# Nanobody variants against an EthD family reductase

The target is an EthD family reductase from Actinomycetes.

Target sequence: MTVRTIALFSRRPGMSFAQFDDYWRETHAPLAAKVPGVVQYIQRHVVPQGDAGEPDNAFGIDGIAVLDYESAEAMEAGWASPDGQKALDDVPNFLGQHYVVVLEDYVVVPES

Starting nanobody, numbered sequentially along the chain: EVQLVESGGGLVQAGGSLRLSCVASGITSGINNLAWYRQPPGNERDWVATIVGKATGYADSVKGRFTVSRDNAKNTLYLQMNSLEPEDTATYYCWDILHLIWGQGTLVTVSS

Predicted complex (target, then binder):
């Protein structure tokens, strides 16, 4: 049974949002894309607001990653693998606080 | 607050064994996602072994000689190190992947 997760996170203290956003797209994404057992990986980038080019949300969220896995076993094996560990080793370079939750979707209005 | 305390290091002759412990406190998600790293003298920190849920992973240099395990009742991660070699000399650190927290480390010295 496939497993869907989201990670919600803030940037590493001391990074600008532009630095964080570029690092996540260009440096971290290729590492995370190599983790075995992932069937879909979507980065959801916060759209900055106003002239300052910064996120405008009360929770301090800078990004959301959506990852789907083949199974719970595949998720665990993927993150325990050498490629999974390489991706996790990179996390302190651009993330501050982060949370991961397992989700189940309930579709109210489907996509067109 | 999450805190990690390593113990069990010491001086051992080549071919010997040691068991390291990492006691975790303040963990609300359990000890399912912890790793061992080591820093040889004058070198950078290297990944050794990881446990994620039921899955384990090992660096090639330690595979077959080291075993990672956990005791959730004691909130303790273990590293059983067998057939130790002088190249295994390092400070060994416990790493909490989720909270981005390192322990203080425990020194292992392997004499020839």
């Amino acid at each position: 049974m496939t497993v869907r997760t989201i990670a919600l996170f803030s940037r590493r203290p001391g990074m600008s949002f532009a630095q964080f956003d570029d690092y996540w797209r260009e440096t971290h994404a290729p590492l995370a894309a190599k983790v075995p057992g992932v069937v879909q990986y979507i980065q959801r980038h916060v759209v900055p607001q106003g002239d300052a080019g910064e996120p405008d949300n009360a929770f301090g969220i800078d990004g959301i990653a959506v990852l789907d896995y083949e199974s719970a076993e595949a998720m665990e094996a993927g993150w325990a693998s050498p490629d999974g560990q390489k991706a996790l080793d990179d996390v302190p370079n651009f993330l501050g606080q982060h949370y991961v939750v397992v989700l189940e979707d309930y579709v109210v209005v489907p996509e067109s | 607050e999450v805190q990690l305390v390593e113990s069990g290091g010491g001086l051992v002759q080549a071919g010997g064994s040691l068991r390291l412990s990492c006691v975790a406190s303040g963990i609300t998600s359990g000890i399912n996602n912890l790793a061992w790293y080591r820093q040889p003298p004058g070198n950078e920190r290297d990944w050794v072994a990881t446990i994620v849920g039921k899955a384990t992973g090992y660096a090639d240099s330690v595979k077959g000689r080291f075993t990672v395990s956990r005791d959730n009742a004691k909130n303790t991660l273990y590293l059983q190190m067998n057939s130790l070699e002088p190249e295994d000399t390092a400070t060994y650190y416990c790493w909490d992947i989720l909270h981005l927290i390192w322990g203080q480390g425990t020194l292992v010295t392997v004499s020839s």

All structures here are computed, and each outcome reflects a predicted interface rather than a measurement.

## Variant 1: Tyr33, Met52 and Thr99

With tyrosine in place of Asn33, methionine in place of Val52 and threonine in place of His99 in the nanobody, predicted binding improves. In CDR2, Met52 keeps valine's contacts with target Glu76 and Trp79 but loses Ala80. Tyr33 in CDR1 and Thr99 in CDR3 graze target Glu76 and His98, respectively, where their predecessors made no steady contact. These small changes do not single out a cause. This variant becomes the parent.

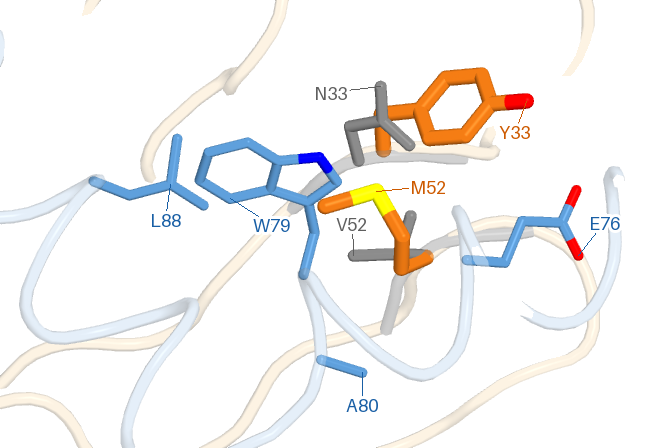
Methionine in place of Val52 and tyrosine in place of Asn33 near target Glu76, Trp79 and Ala80, with old side chains gray, new ones orange and target residues blue. Only one of the repeated predictions is pictured each time, with dashes for its possible hydrogen bonds; some don't hold up in repeat predictions, and the text doesn't count them.

## Variant 2: Pro50 and Phe100

With proline in place of Thr50 and phenylalanine in place of Leu100, the modelled complex forms less readily. Phe100 in CDR3 adds target Pro92 to leucine's contacts with Val91 and His98. Pro50 in CDR2 rests against target Ala80 and Gln85 but lacks the hydroxyl to keep threonine's hydrogen bond to Gln85. Nanobody Trp47 also loses its bond to Gln85, and nanobody Asp46 approaches the like-charged target Asp89. These polar costs may outweigh the added packing, and the parent stays.

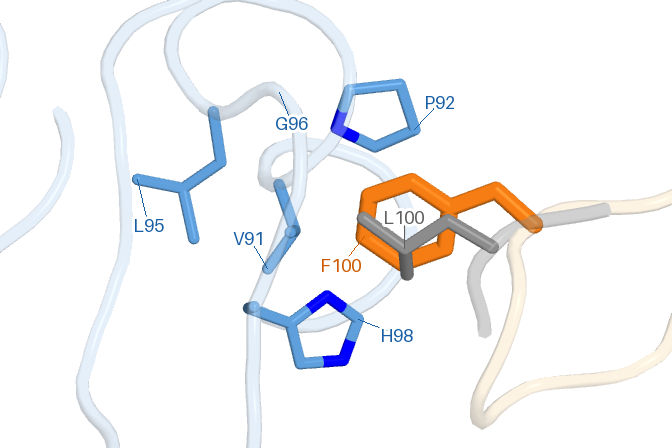
Phenylalanine in place of Leu100, beside target Val91, Pro92 and His98.

## Variant 3: Ser55 and Val98

Modelling serine in place of Ala55 and valine in place of Leu98 suggests better binding to the target. Ser55 in CDR2 still lies against target Glu76, and Val98 in CDR3 keeps the backbone hydrogen bond to target His98. The gains appear elsewhere: nanobody Tyr33 now packs against Glu76 and hydrogen-bonds to it, while Met52 reaches target Ala80. The pair may help the loops settle, and both carry into the new parent.

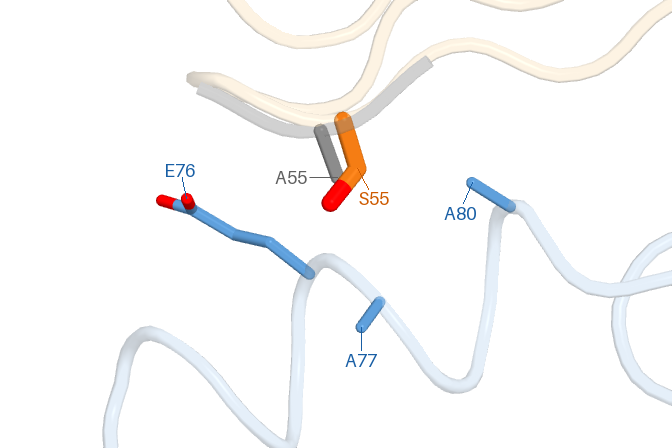
Serine in place of Ala55, beside target Glu76, Ala77 and Ala80.

## Variant 4: Glu33 and Gly55

For glutamate in place of Tyr33 and glycine in place of Ser55, the predicted result is a large loss relative to the parent. No reliable pose emerges. Both original residues touch target Glu76. Glutamate would replace a hydrogen-bond donor with a repelling charge, while glycine removes a side chain and may loosen CDR2.

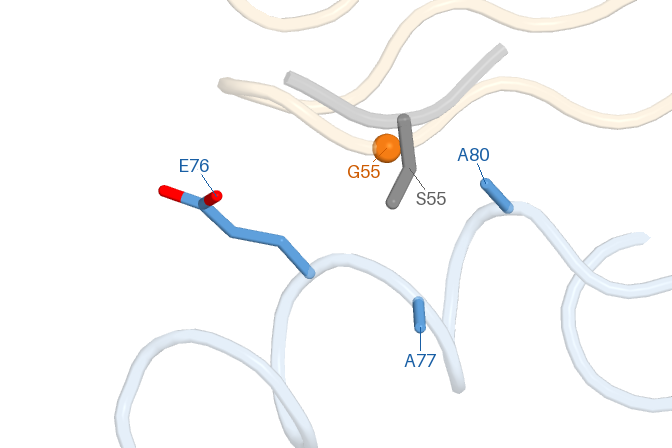
Glycine in place of Ser55, near target Glu76, Ala77 and Ala80.

## Variant 5: Met55 and Thr100

The computed verdict on methionine in place of Ser55 and threonine in place of Leu100 is probably a large loss in affinity. The nanobody's placement becomes uncertain. In the parent, Leu100 lies against target Val91, Leu95 and His98, a largely nonpolar patch that the shorter, more polar threonine may cover poorly. Methionine could also crowd target Glu76.

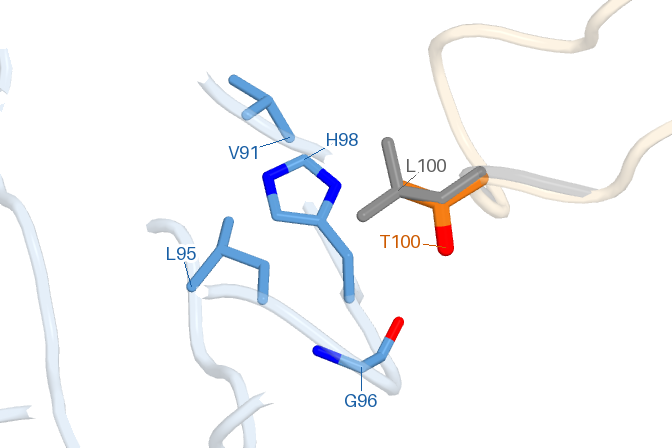
Threonine in place of Leu100, laid onto the parent's pose beside target Val91, Leu95 and His98.

## Variant 6: Leu53, Leu97 and Arg99

The predicted affinity with leucine in place of Gly53, leucine in place of Ile97 and arginine in place of Thr99 trails the parent's by far. The model finds no convincing arrangement. In the parent, Ile97 packs against target Leu88, while Gly53 and Thr99 only brush target Glu76 and His98. Added bulk in CDR2 or altered shape and charge in CDR3 could be responsible.

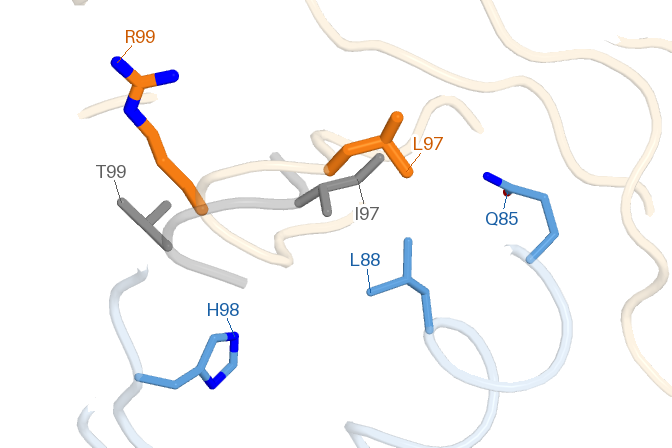
Leucine in place of Ile97 and arginine in place of Thr99, near target Gln85, Leu88 and His98.

## Variant 7: Met55 and Phe56

With methionine in place of Ser55 and phenylalanine in place of Thr56, predicted binding weakens sharply. The docking is unresolved. The parent's small residues sit by a target helix, Ser55 against Glu76 and Thr56 just reaching Ala80. Two large hydrophobic side chains may not fit this stretch of CDR2.

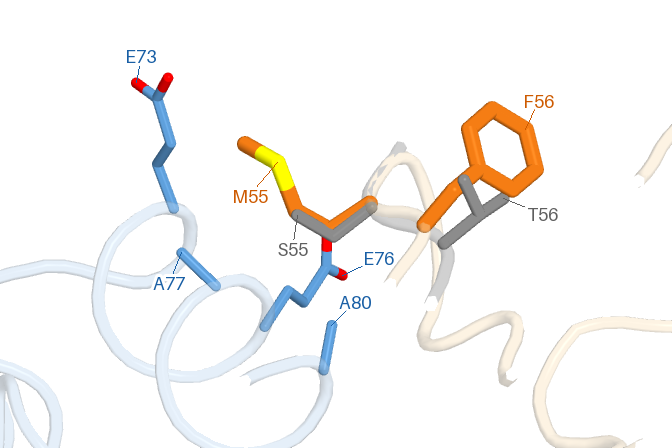
Methionine in place of Ser55 and phenylalanine in place of Thr56, near target Glu76, Ala77 and Ala80.

## Variant 8: Phe33, Phe52 and Lys55

With phenylalanine in place of both Tyr33 and Met52, and lysine in place of Ser55, the modelled complex forms far less readily. No pose is dependable. Phe33 lacks the hydroxyl for bonding to target Glu76, and a rigid ring may fit against target Trp79 less well than flexible methionine. Lysine could in principle pair with Glu76, but it does not rescue this combination.

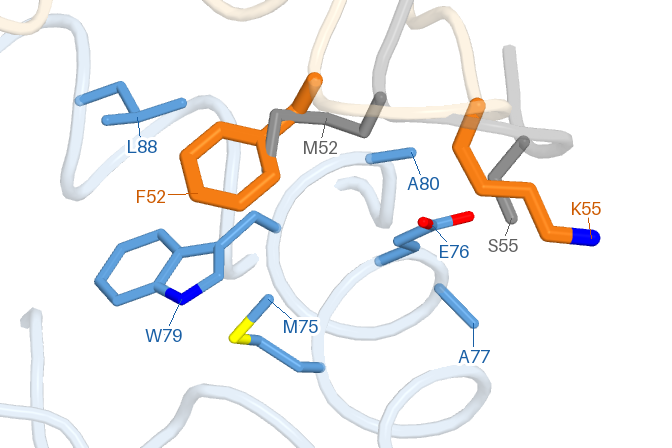
Phenylalanine in place of Met52 and lysine in place of Ser55, near target Glu76, Trp79 and Ala80.

## Variant 9: Trp53, Leu55 and Ser99

Modelling tryptophan in place of Gly53, leucine in place of Ser55 and serine in place of Thr99 suggests much poorer binding. The nanobody finds no settled position. Both CDR2 substitutions add bulk beside target Glu76, which seems a likelier cause than trimming Thr99, whose contact with target His98 is marginal.

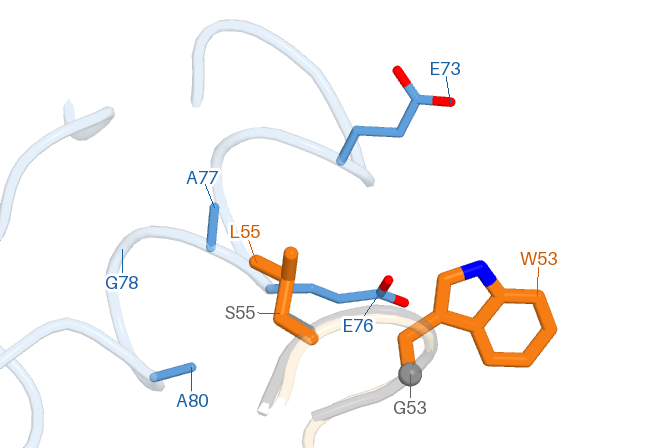
Leucine in place of Ser55 and tryptophan in place of Gly53, laid onto the parent's pose near target Glu73, Glu76 and Ala80.

## Variant 10: Ala55 and Asp100

For alanine in place of Ser55 and aspartate in place of Leu100, the computed result is a large loss against the parent. Ala55 still touches target Glu76, but Asp100 keeps only target His98, losing Val91 and Leu95. The pose shifts, breaking nanobody Trp95's contact with target Pro92 and Val98's backbone bond to His98. Since earlier parents tolerate Ala55, a charge facing the nonpolar patch is the likelier cause.

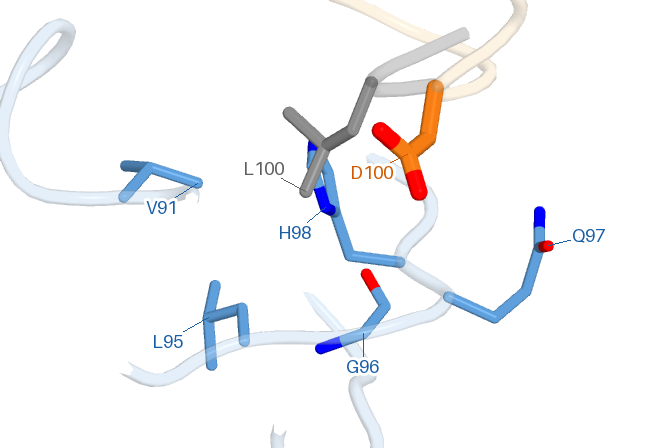
Aspartate in place of Leu100, near target Val91, Leu95 and His98.

## Variant 11: Ser98 and Gln100

The prediction for serine in place of Val98 and glutamine in place of Leu100 is probably a steep drop in affinity. No trustworthy pose remains. Serine could still make valine's backbone bond to target His98, so the problem may be reduced hydrophobic character in CDR3, particularly where Leu100 covers target Val91 and Leu95.

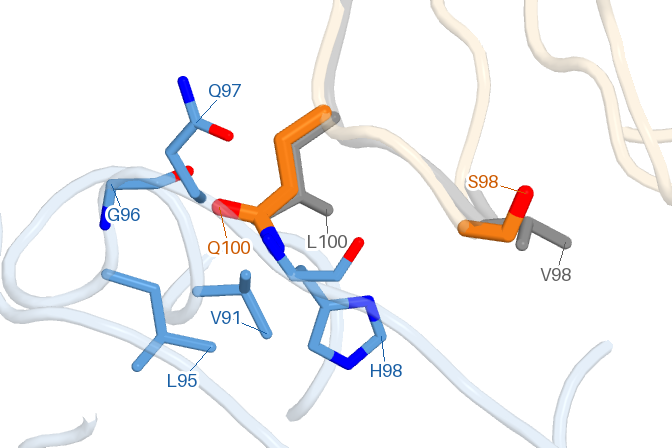
Glutamine in place of Leu100 and serine in place of Val98, laid onto the parent's pose near target Val91, Leu95 and His98.

## Variant 12: Thr55 and Thr100

The expected affinity with threonine in place of both Ser55 and Leu100 falls far below the parent's. The binding mode is uncertain. Thr55 adds just a methyl group beside target Glu76, yet the result resembles variant 5. That casts suspicion on the shared Thr100 and its coverage of target Val91 and Leu95, without isolating it.

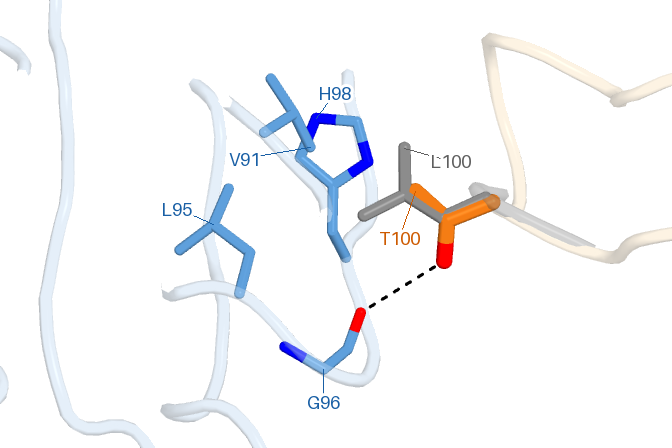
Threonine in place of Leu100, beside target Val91, Leu95 and His98.

## Variant 13: Ile53, Gly55 and Ile99

With isoleucine in place of Gly53, glycine in place of Ser55 and isoleucine in place of Thr99, predicted binding weakens greatly. The model cannot place the nanobody reliably. The parent's light contacts from Gly53 to target Glu76 and Thr99 to target His98 explain little. CDR2 may need glycine's backbone freedom at 53, and Gly55 also gives up serine's packing against Glu76.

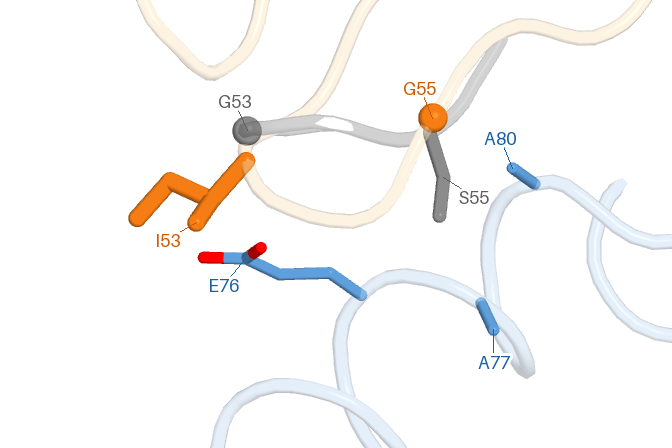
Glycine in place of Ser55 and isoleucine in place of Gly53, laid onto the parent's pose near target Glu76, Ala77 and Ala80.

## Variant 14: Asp32 and Ala57

With aspartate in place of Asn32 and alanine in place of Gly57, the modelled complex forms more readily. Position 32 in CDR1 has no steady target contact before or after. In CDR2, alanine's methyl group turns a glancing touch on target Ala80 into packing. That small nonpolar fit plausibly explains the gain, though an indirect effect of Asp32 remains possible. Both enter the new parent.

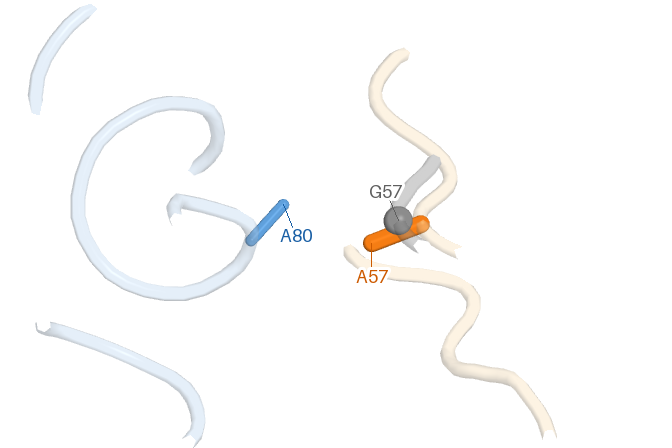
Alanine in place of Gly57, beside target Ala80.

## Variant 15: Val50 and Leu98

Modelling valine in place of Thr50 and leucine in place of Val98 suggests poorer binding. Leu98 preserves both the backbone bond to target His98 and the packing against target Val100. Val50 resembles threonine in shape, but without a hydroxyl it loses the hydrogen bond to target Gln85 and only skims that residue and Ala80. As in variant 2, the missing bond is a likely contributor. The parent is retained.

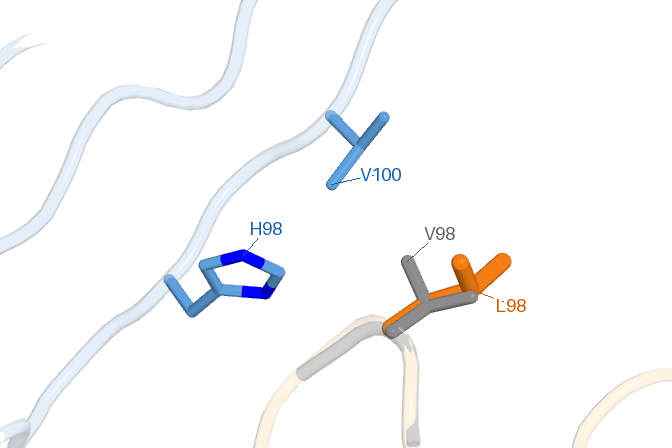
Leucine in place of Val98, beside target His98 and Val100.

## Variant 16: Tyr52 and Val95

For tyrosine in place of Met52 and valine in place of Trp95, the predicted result is a heavy loss relative to the parent. No clear pose is found. Valine probably cannot span target Val91 and Pro92 as the CDR3 tryptophan does, and tyrosine may be too bulky for methionine's place against target Glu76 and Trp79.

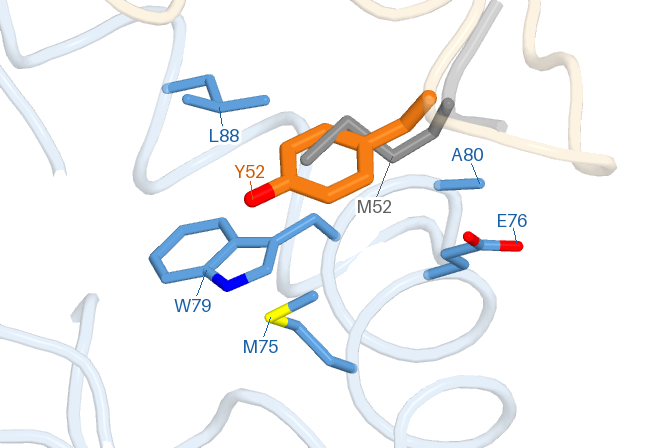
Tyrosine in place of Met52, near target Glu76, Trp79 and Ala80.

## Variant 17: Pro33, Ser53 and Arg54

The computed verdict on proline in place of Tyr33, serine in place of Gly53 and arginine in place of Lys54 is probably a major loss in affinity. The pose is undetermined. All three original residues meet target Glu76. Arginine could keep lysine's backbone hydrogen bond, but proline cannot supply tyrosine's side-chain bond, and serine may reshape CDR2.

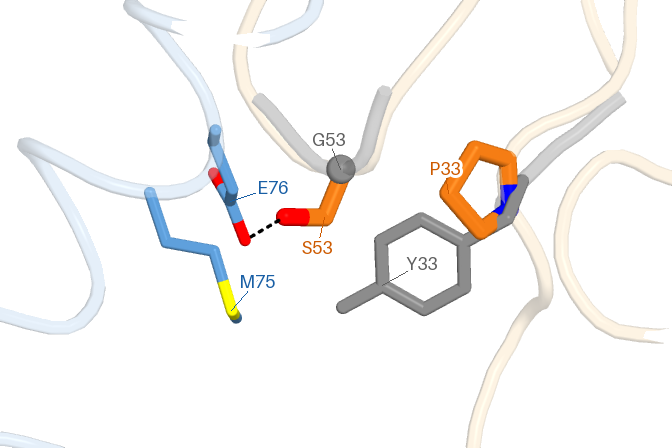
Proline in place of Tyr33 and serine in place of Gly53, near target Met75 and Glu76.

## The resulting design

Variant 14 is the best overall, carrying Asp32, Tyr33, Met52, Ser55, Ala57, Val98 and Thr99. It is predicted to bind far better than the starting nanobody, with moderate confidence in the interface.

Final sequence: EVQLVESGGGLVQAGGSLRLSCVASGITSGIDYLAWYRQPPGNERDWVATIMGKSTAYADSVKGRFTVSRDNAKNTLYLQMNSLEPEDTATYYCWDIVTLIWGQGTLVTVSS

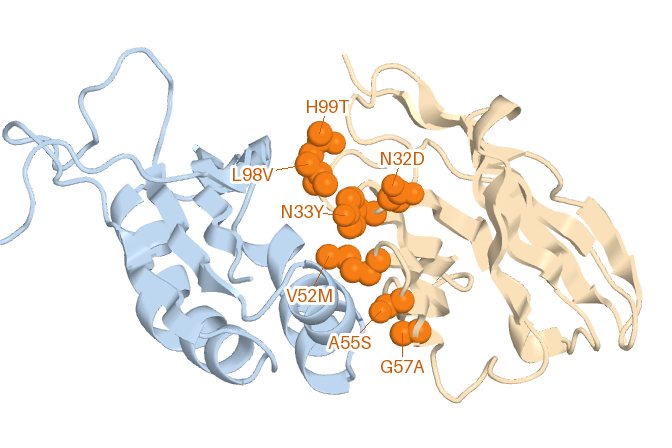
The final complex, with the target pale blue, the nanobody pale orange and side chains that differ from the start as orange spheres.

## What this target wants from a binder

Because substitutions always come in groups, these preferences are inferences. The predictions favor hydrogen-bonding partners for the target's polar residues: nanobody Tyr33 and the Lys54 backbone for Glu76, Thr50 and framework Trp47 for Gln85, and framework Tyr37 for both Gln85 and Asp89.

Along the target helix bearing Glu76, Trp79 and Ala80, they favor a flexible methionine at nanobody position 52 and small neighbors: Gly53, Ser55 and Ala57. In CDR3 they favor hydrophobic side chains, with Trp95 on target Val91 and Pro92, Ile97 on Leu88, and Leu100 on Val91, Leu95 and His98. Nanobody Val98 adds a backbone bond to target His98 and packs against target Val100.

The predictions argue against losing the hydroxyl at nanobody position 33 or 50, replacing Gly53, and putting rings at 52 or bulk at 55 and 56. They also disfavor shrinking Trp95 or placing a polar or charged side chain at 100.